Shaping a nanobody against a lambda repressor-like DNA-binding domain

A surface that mixes glutamates, arginines and an exposed tyrosine poses an awkward chemical problem: a binder must suit both kinds of charge while making up for the water it displaces. Such a site spans helices and a connecting loop in the target here, a lambda repressor-like DNA-binding domain from Desulfitobacterium hafniense. Every structure and every effect on binding comes from a computational assessment of the interface, not from measurement.

The target sequence is: MSMERKIKTAAEYAEKSQAQLARDIDMTPSNFNQKLKRGTFTEEEFADMAKAMGAEFICKFRFPDGTEI

The starting nanobody is: QVQLQESGGGLVQAGSSLRLACAATGSSFTPNRMGWYRQAPGKQRGMVAIILSSGITIYADSVKGRFTISRDNAKNTVYLQMNSLKPEDTATYYCHASYIRDTGGRDTVYRYWGQGTQVTVSS

Modelled complex:
């Protein structure tokens, strides 16, 4: 599942429109949609989205020995 | 306006199956999100299964592989097929639906709950 699809699905689950999610993180719906299509959200923006949806954003690197960072 | 009517609950033995249904009436709108929550005595109400308007389904870990949520869009009805029932599944099961309207640059979310249907699973 693409990051765009994941964000849209998470918003649906959180009972928020995409436009409302944008507003919640102080972004215009137009700018939000552009970043969504281009895949240019920063980690801070993902964290802000997660907070707005009542969720956590978790990002990790997993190595073959099972170590995660 | 919108009313959620649950049916299909009952008393069954462990290992049995039940099928719950929840019909949404009072709107021709398809809900943005529909699903089932359950609450046992002394516990908080918890999510069981959700179906999104996109058709994506989401399950609590405790029911994955045993329960299946589905929707009949023509009837605005959601179903929960519950297989391999366990005594731990004993609870009041509540139907939930939400509708989202953006009416001026801000969402309004309308949330509805059914009255609940009892499922009791005896060992």
């Amino acid at each position: 599942m693409s990051m765009e699809r994941k964000i849209k699905t998470a918003a649906e689950y959180a009972e928020k429109s995409q436009a409302q999610l944008a507003r919640d993180i102080d972004m215009t719906p137009s700018n939000f949609n552009q970043k969504l299509k281009r895949g240019t959200f920063t980690e801070e923006e993902f964290a802000d989205m997660a907070k707005a949806m009542g969720a956590e954003f978790i990002c990790k690197f997993r190595f073959p020995d099972g170590t995660e960072i | 306006q919108v009313q959620l009517q649950e049916s299909g609950g009952g008393l069954v033995q462990a290992g049995s199956s039940l099928r719950l249904a929840c019909a949404a009436t009072g709107s021709s709108f398809t809900p943005n999100r529909m699903g089932w929550y359950r609450q046992a005595p002394g516990k908080q109400r918890g999510m069981v299964a959700i179906i999104l308007s996109s058709g994506i389904t989401i399950y609590a870990d405790s029911v994955k592989g045993r329960f299946t949520i589905s929707r009949d869009n023509a009837k605005n009805t959601v179903y929960l097929q519950m297989n391999s029932l366990k005594p731990e599944d004993t609870a009041t099961y509540y139907c939930h639906a939400s509708y989202i309207r953006d009416t001026g640059g801000r969402d309004t979310v309308y949330r509805y709950w059914g009255q609940g249907t009892q499922v009791t699973v005896s060992s």

Numbering is sequential along each chain, and all mutations are in the nanobody, whose binding loops are CDR1, CDR2 and CDR3. Each candidate is made from and compared with the working design, the best so far.

Is the Arg33Tyr/Ile50Asn candidate predicted to be a better binder than the starting design? No, it is predicted to be far worse. Arg33 in CDR1 forms a salt bridge with target Glu15 and a hydrogen bond to the backbone of target Tyr13, a residue that Ile50 in CDR2 rests against. The candidate cannot be placed reliably, perhaps because it gives up both a positive charge and a nonpolar contact.

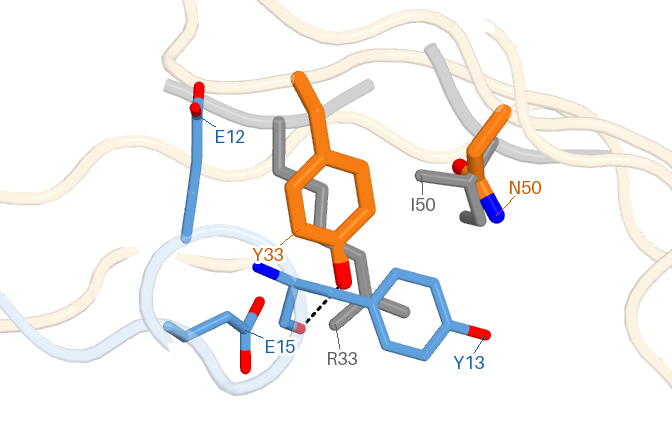
Arg33Tyr/Ile50Asn is shown with old side chains in gray, new ones in orange, and target Glu12, Tyr13 and Glu15 in blue. Only one of the repeated predictions is pictured each time, with dashes for its possible hydrogen bonds; the text follows the consensus of the predictions, so the two can differ.

Is Ser53Arg/Ser54Arg expected to bind more tightly or more loosely than the working design? Far more loosely, with no dependable binding arrangement. Both CDR2 serines hydrogen-bond to target Glu12. Arginine complements that residue in charge, but two long, adjacent cations may crowd the turn or repel each other.

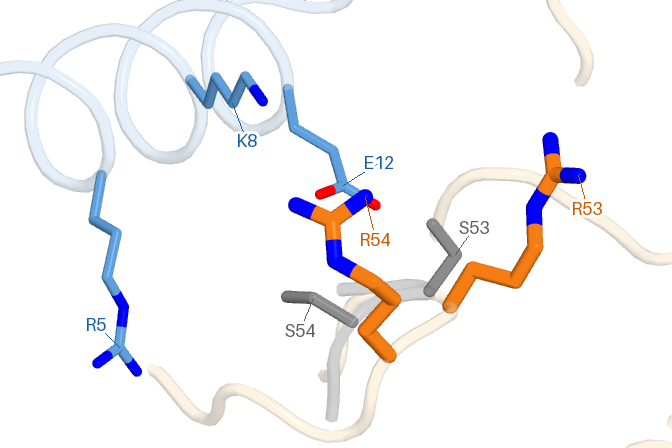
Ser53Arg/Ser54Arg is shown with target Arg5, Lys8 and Glu12.

Does Arg33Lys/Ile56Tyr/Gly105Tyr retain less predicted affinity than the working design? No, it holds more, and it becomes the working design. Lys33 keeps arginine's contacts and also lies against target Tyr13. Tyr56 in CDR2 reaches target Met1 as well as Thr9, while Tyr105 in CDR3 preserves glycine's backbone hydrogen bond to target Arg23. Binder Gly104 now bonds to Arg23 too and Val109 meets target Glu15, though Ser54 releases target Glu12. Broader packing may explain the gain, but no single mutation can be credited.

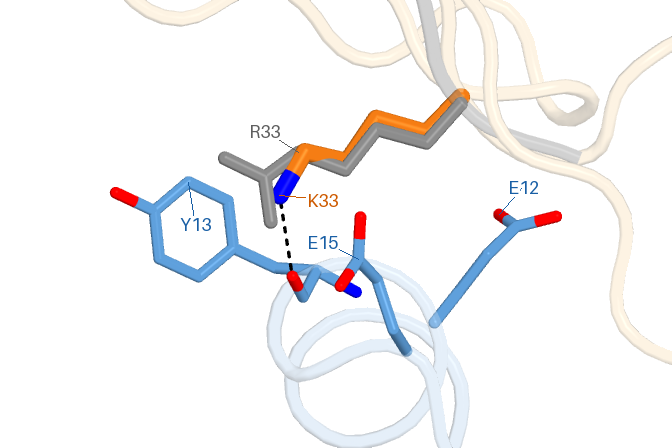
Arg33Lys is shown with target Glu12, Tyr13 and Glu15.

Does Ser98Trp/Tyr105Phe/Asp107Leu gain or lose affinity? It is predicted to lose affinity. In the working design's CDR3, Ser98 hydrogen-bonds to target Glu15, Tyr105 to target Arg23, and Asp107 to target Ser17 and Gln20. The candidate docks differently: Trp98 lies on target Thr9, Glu12 and Tyr13, Leu107 on target Met1, Arg5, Lys6 and Thr9, and Phe105 grazes target Met1. The new packing seems a poor substitute for the polar network.

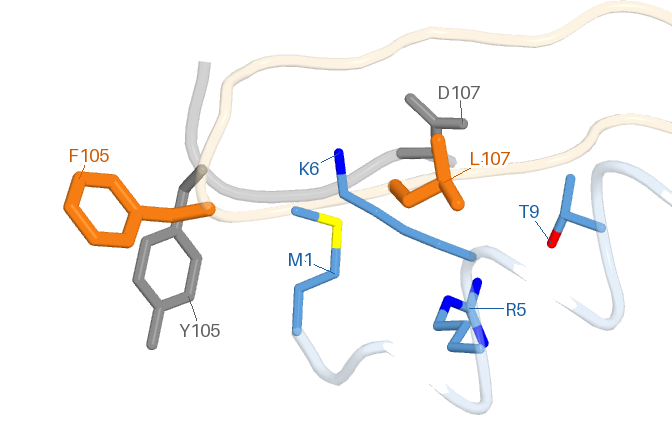
Asp107Leu and Tyr105Phe are shown with target Met1, Arg5, Lys6 and Thr9, the old binder laid onto the new pose.

Does Ser98Arg/Asp107Ser/Val109Ala show enhanced affinity? No, predicted affinity is greatly diminished, and no convincing complex emerges. Ser98 and Val109 ordinarily touch target Glu15, and Asp107 holds target Ser17 and Gln20. Arginine may be too large for position 98, while the shorter serine and alanine may fall short of their partners.

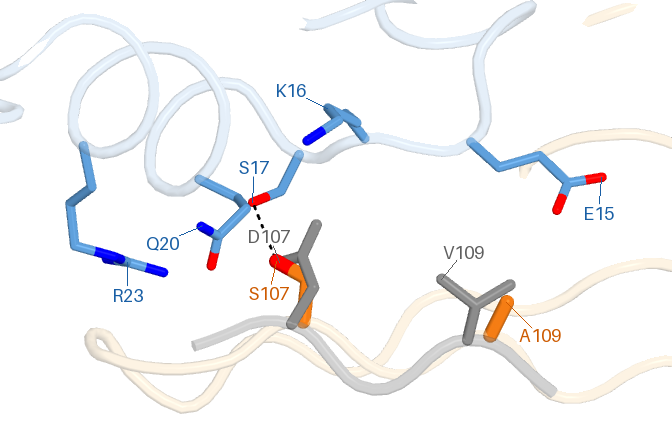
Asp107Ser and Val109Ala are shown with target Glu15, Ser17 and Gln20.

Is Asn32Ser/Asp102Ser/Gly104Asn predicted to be the better binder? No, it is comparable, so the working design stays. Binder position 32 only brushes target Glu12 either way, and Asn104 keeps the backbone bond to target Arg23. Ser102 trades a salt bridge with Arg23 for a hydrogen bond to target Ser17, and binder Ser53 and Ser54 add bonds to Glu12. The gains and losses may cancel.

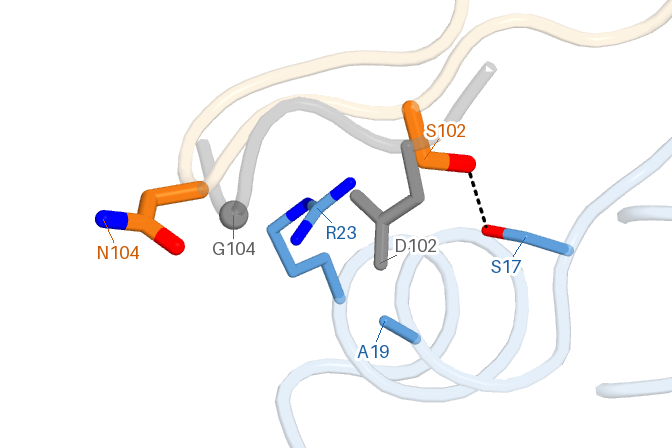
Asp102Ser and Gly104Asn are shown with target Ser17, Ala19 and Arg23.

Does Tyr56Phe/Ile100His bind more tightly or more loosely? More loosely, by prediction. Phe56 still meets target Met1 and Thr9, His100 in CDR3 still covers target Glu15, Lys16 and Ser17, and Ser54 regains its bond to target Glu12. The contacts do not explain the decline.

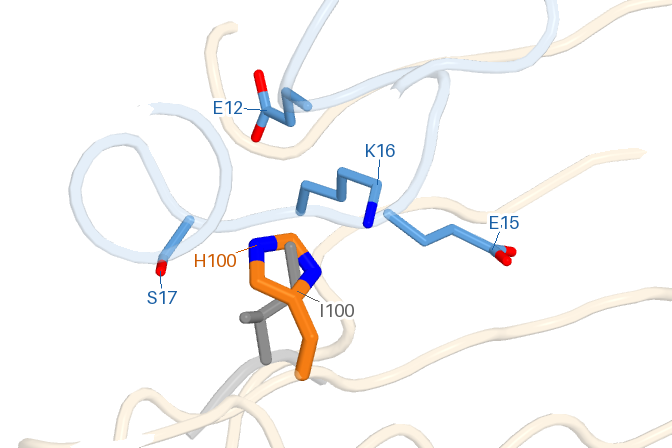
Ile100His is shown with target Glu12, Glu15, Lys16 and Ser17.

Does Ser98Arg/Tyr105Trp retain less affinity than the working design? Yes, it is computed to retain far less, and its placement is uncertain. Tyr105 binds target Arg23 through its backbone, which tryptophan could also offer, whereas little Ser98 sits against target Glu15 and hydrogen-bonds to it. Every candidate so far with a bulky residue 98 fares poorly, suggesting limited room, although none changes it alone.

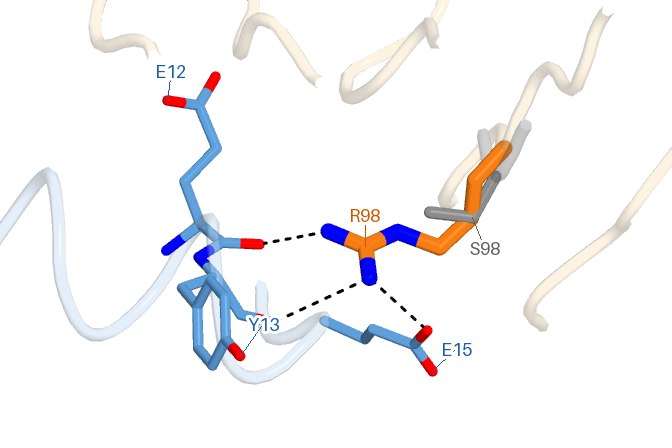
Ser98Arg is shown with target Glu12, Tyr13 and Glu15.

Does Asp102Thr/Arg111Gly gain or lose affinity? It loses predicted affinity. The salt bridges from Asp102 to target Arg23 and from Arg111, late in CDR3, to target Glu15 both vanish. Thr102 scarcely reaches target Ser17, Gly111 has no lasting partner, and Ser98 loses its packing against Glu15. New CDR2 hydrogen bonds to target Glu12 apparently cannot compensate.

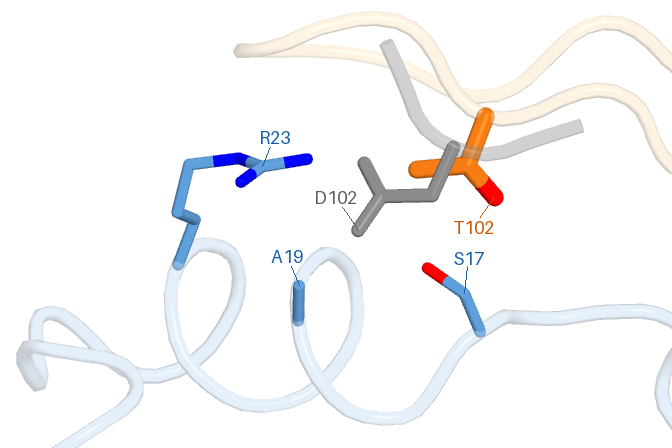
Asp102Thr is shown with target Ser17, Ala19 and Arg23.

Does Asn32Ala/Leu52Arg/His96Arg show enhanced affinity? No, modelled affinity falls sharply, and the binder finds no reliable seat. Asn32 and His96 merely skim target Glu12 and Glu15, respectively, but Leu52 in CDR2 nestles among target Thr9, Glu12 and Tyr13. Forcing a long, charged side chain into that space is a plausible cause.

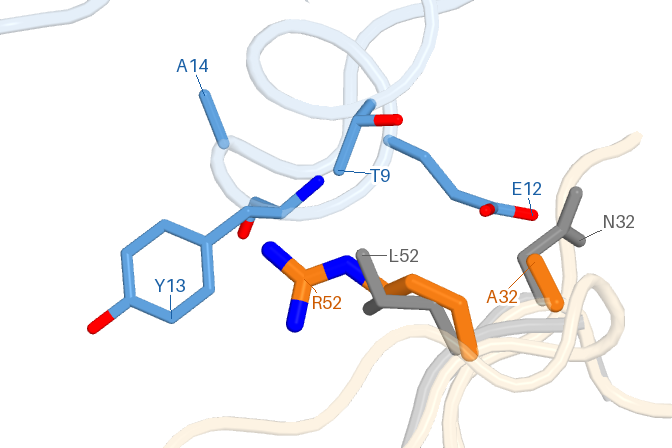
Leu52Arg and Asn32Ala are shown with target Thr9, Glu12, Tyr13 and Ala14, the candidate laid onto the earlier design's pose.

Is Asn32Ser/Asp102Thr/Tyr105Asp predicted to be the better binder? No, it is predicted to be worse. Ser32 remains marginal beside target Glu12, and Asp105 keeps the backbone bond to target Arg23, but Thr102 forfeits the salt bridge there. Backbone bonds from Gly104 to Arg23 and from Asp107 to target Gln20 also go, while CDR2 gains bonds to Glu12. Since the Ser102 candidate tolerates losing that bridge, wider loosening of CDR3 may matter more.

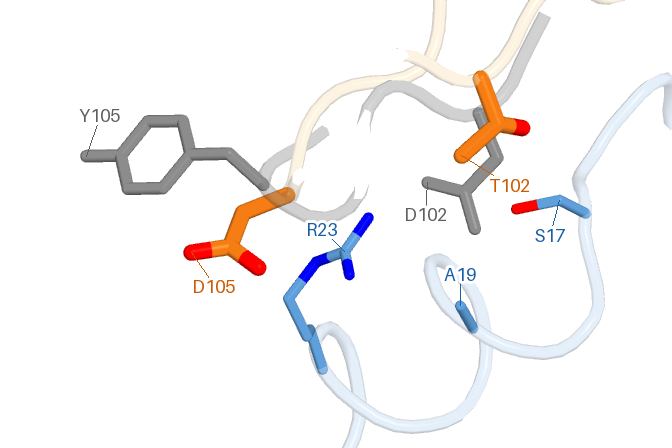
Tyr105Asp and Asp102Thr are shown with target Ser17, Ala19 and Arg23.

Is Phe29Ser/Ile58Phe expected to bind more tightly or more loosely? More tightly, and both mutations are carried forward. Position 29 in CDR1 has no persistent target contact before or after. In CDR2, Ile58 touches only target Tyr13, whereas Phe58 spans target Thr9 and Tyr13. Binder Tyr56 also reaches target Arg5, and Ser54 bonds to target Glu12. The broad ring probably covers this helix face more fully.

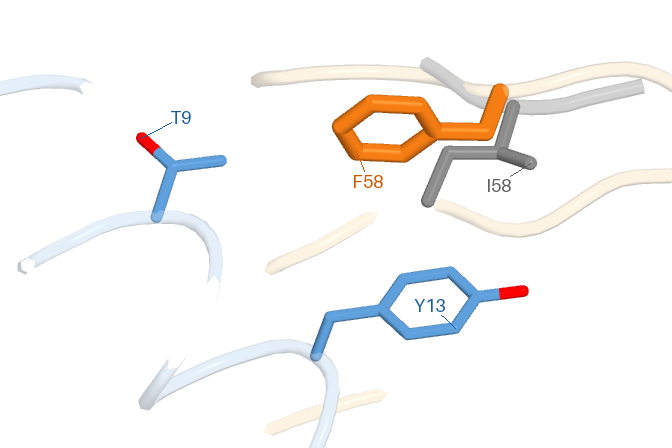
Ile58Phe is shown with target Thr9 and Tyr13.

Does Phe58Ile/Val109Ala retain less affinity than the working design? Yes, it is predicted to retain less. Ile58 keeps target Tyr13 but loses Thr9, while position 109 makes only glancing contact with target Glu15 either way. Binder Ile50 parts from Tyr13 and Tyr56 from target Arg5, and Ile100 shifts from target Lys16 to Ser17. This supports a role for Phe58, though Val109Ala may contribute.

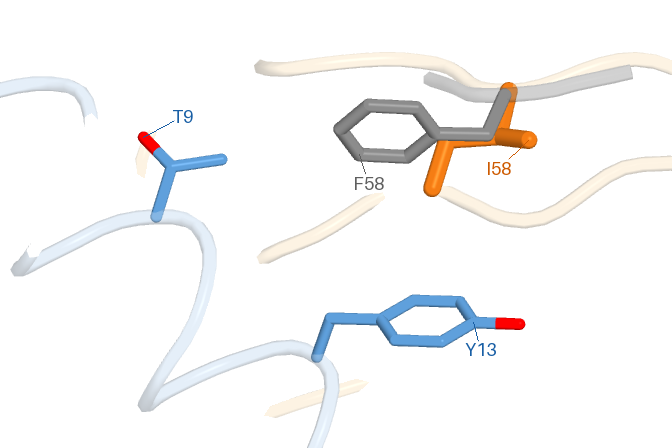
Phe58Ile is shown with target Thr9 and Tyr13.

Does Ile100Leu/Tyr105Asp gain or lose affinity? Neither; predicted affinity is conserved, and the working design is unchanged. Leu100 lies along target Lys16 and Ser17 instead of Glu15 and Lys16, and Asp107 adds packing against Ser17. Asp105 maintains the bond to target Arg23. That bond uses the binder's backbone, which may be why such different side chains can serve.

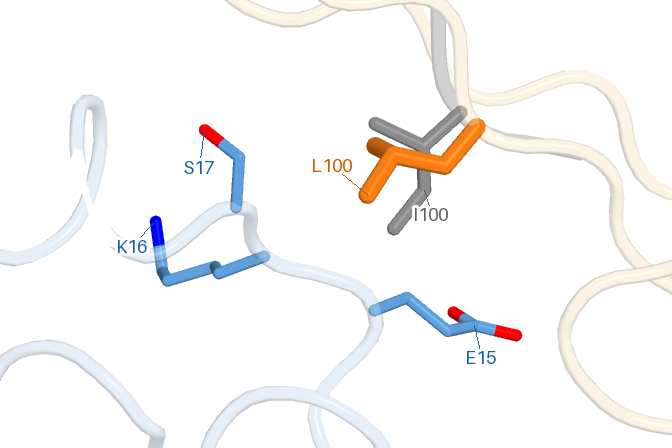
Ile100Leu is shown with target Glu15, Lys16 and Ser17.

Does Ser53Thr/Asp107Pro show enhanced affinity? No, computed affinity is much diminished. Thr53 still bonds to target Glu12, now through its backbone. Pro107 stays against target Gln20 but loses aspartate's hydrogen bonds to target Ser17 and Gln20, and Tyr105 lets go of target Arg23. Proline has neither a carboxylate nor a backbone NH and restricts loop shape, making it the likelier cause.

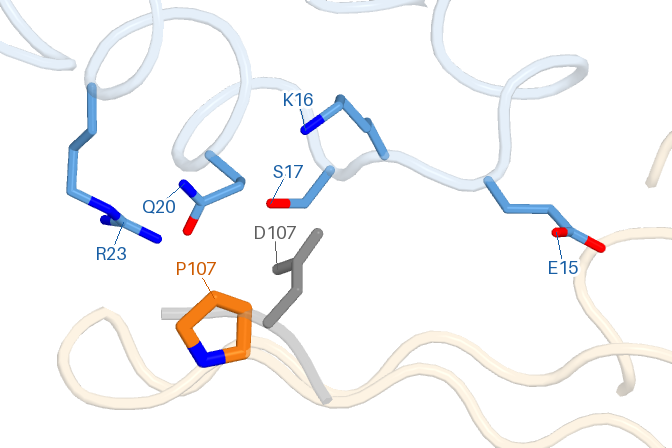
Asp107Pro is shown with target Ser17, Gln20 and Arg23.

Is Thr30Arg/Ser53Lys predicted to be the better binder? Yes, and it becomes the working design. Position 30 in CDR1 makes no steady contact in either form, and Lys53 replaces serine's hydrogen bond to target Glu12 with one from its backbone. These contacts leave the gain unexplained. Added positive charge might attract the target's glutamates from a distance, although the Ser53Arg/Ser54Arg candidate suggests that its size and placement matter.

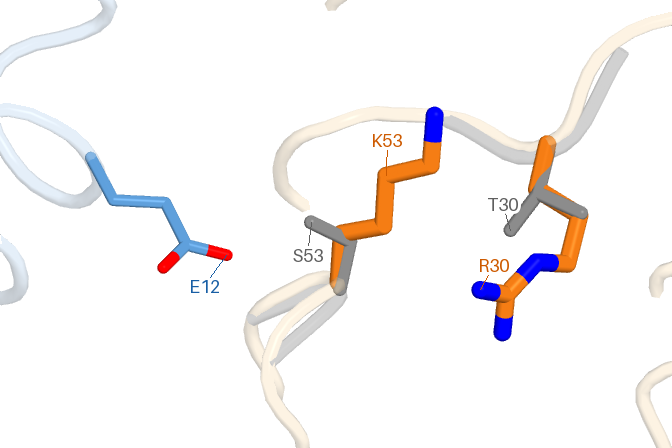
Thr30Arg/Ser53Lys is shown with target Glu12.

Is Lys33Glu/Ile100Thr/Asp107Tyr expected to bind more tightly or more loosely? Far more loosely, with no trustworthy docking. Lys33 lies against target Tyr13 and Glu15, where glutamate would probably be repelled. Threonine offers less nonpolar surface than Ile100 to target Glu15 and Lys16, and tyrosine is unlikely to reproduce Asp107's bonds to target Ser17. Any of these could contribute.

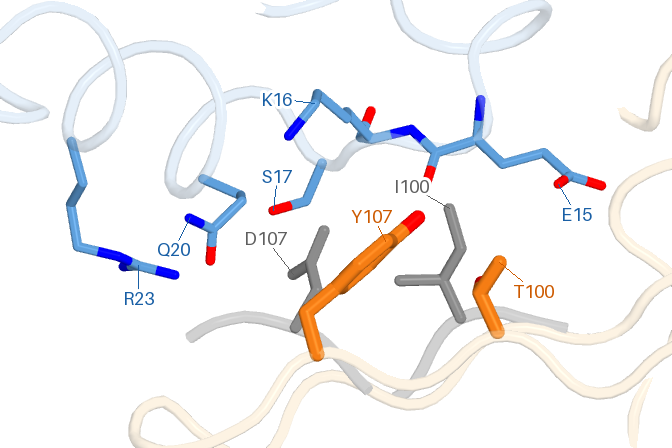
Asp107Tyr and Ile100Thr are shown with target Glu15, Lys16, Ser17 and Gln20.

Does Asp107Asn/Val109Ala retain less affinity than the working design? Yes, it is predicted to retain less. Asn107 keeps hold of target Gln20 and bonds to the backbone of target Glu15 and Ser17, but loses the Ser17 side chain. Position 109 still hardly touches Glu15. Binder Lys33 gains a salt bridge to Glu15 and Asp102 engages Ser17, apparently without making up the difference. The carboxylate at 107 may matter, but Val109Ala also appears only in candidates that fare worse.

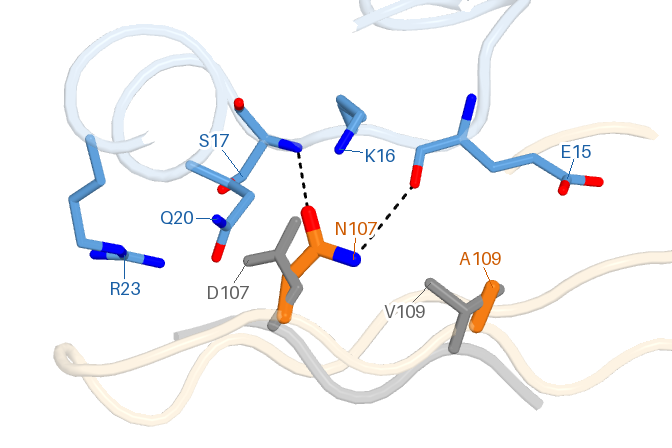
Asp107Asn/Val109Ala is shown with target Glu15, Ser17 and Gln20.

The best design overall carries Phe29Ser/Thr30Arg/Arg33Lys/Ser53Lys/Ile56Tyr/Ile58Phe/Gly105Tyr. It is predicted to bind far better than the start, with a confidently modelled interface.

Its sequence is: QVQLQESGGGLVQAGSSLRLACAATGSSSRPNKMGWYRQAPGKQRGMVAIILKSGYTFYADSVKGRFTISRDNAKNTVYLQMNSLKPEDTATYYCHASYIRDTGYRDTVYRYWGQGTQVTVSS

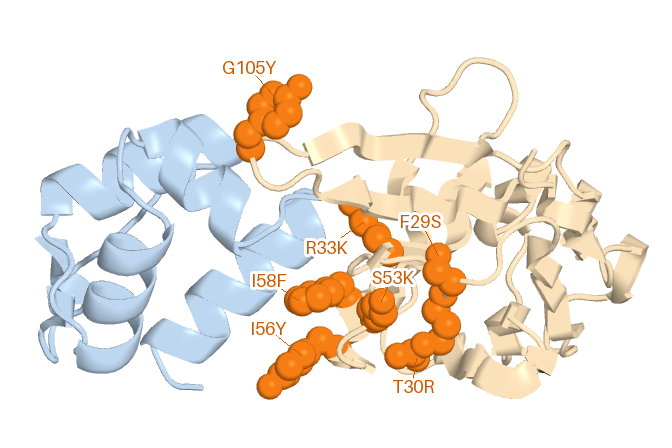
The final complex is shown with the target in pale blue, the binder in pale orange, and side chains that differ from the start as orange spheres.

Along the target's Met1 to Tyr13 stretch, the predictions favor broad packing from CDR2: aromatic Tyr56 and Phe58 beside aliphatic Ile50 and Leu52, with small Ser54 and the backbone of residue 53 bonding to target Glu12. Around target Glu15, they favor positive residues at binder positions 33 and 111, a small hydrogen-bonding residue at 98 and an aliphatic one at 100. Binder Asp107 appears best suited to target Ser17 and Gln20, while target Arg23 is met by binder Asp102 and the backbone at 104 and 105, where side chains have more freedom. Binder Arg30 and Lys53 are favored as a pair.

The predictions argue against bulk at 98, replacing Asp107, arginine at 52 or at both 53 and 54, and removing the positive charges facing target Glu15. Because the mutations come in groups, these preferences for individual positions remain inferences.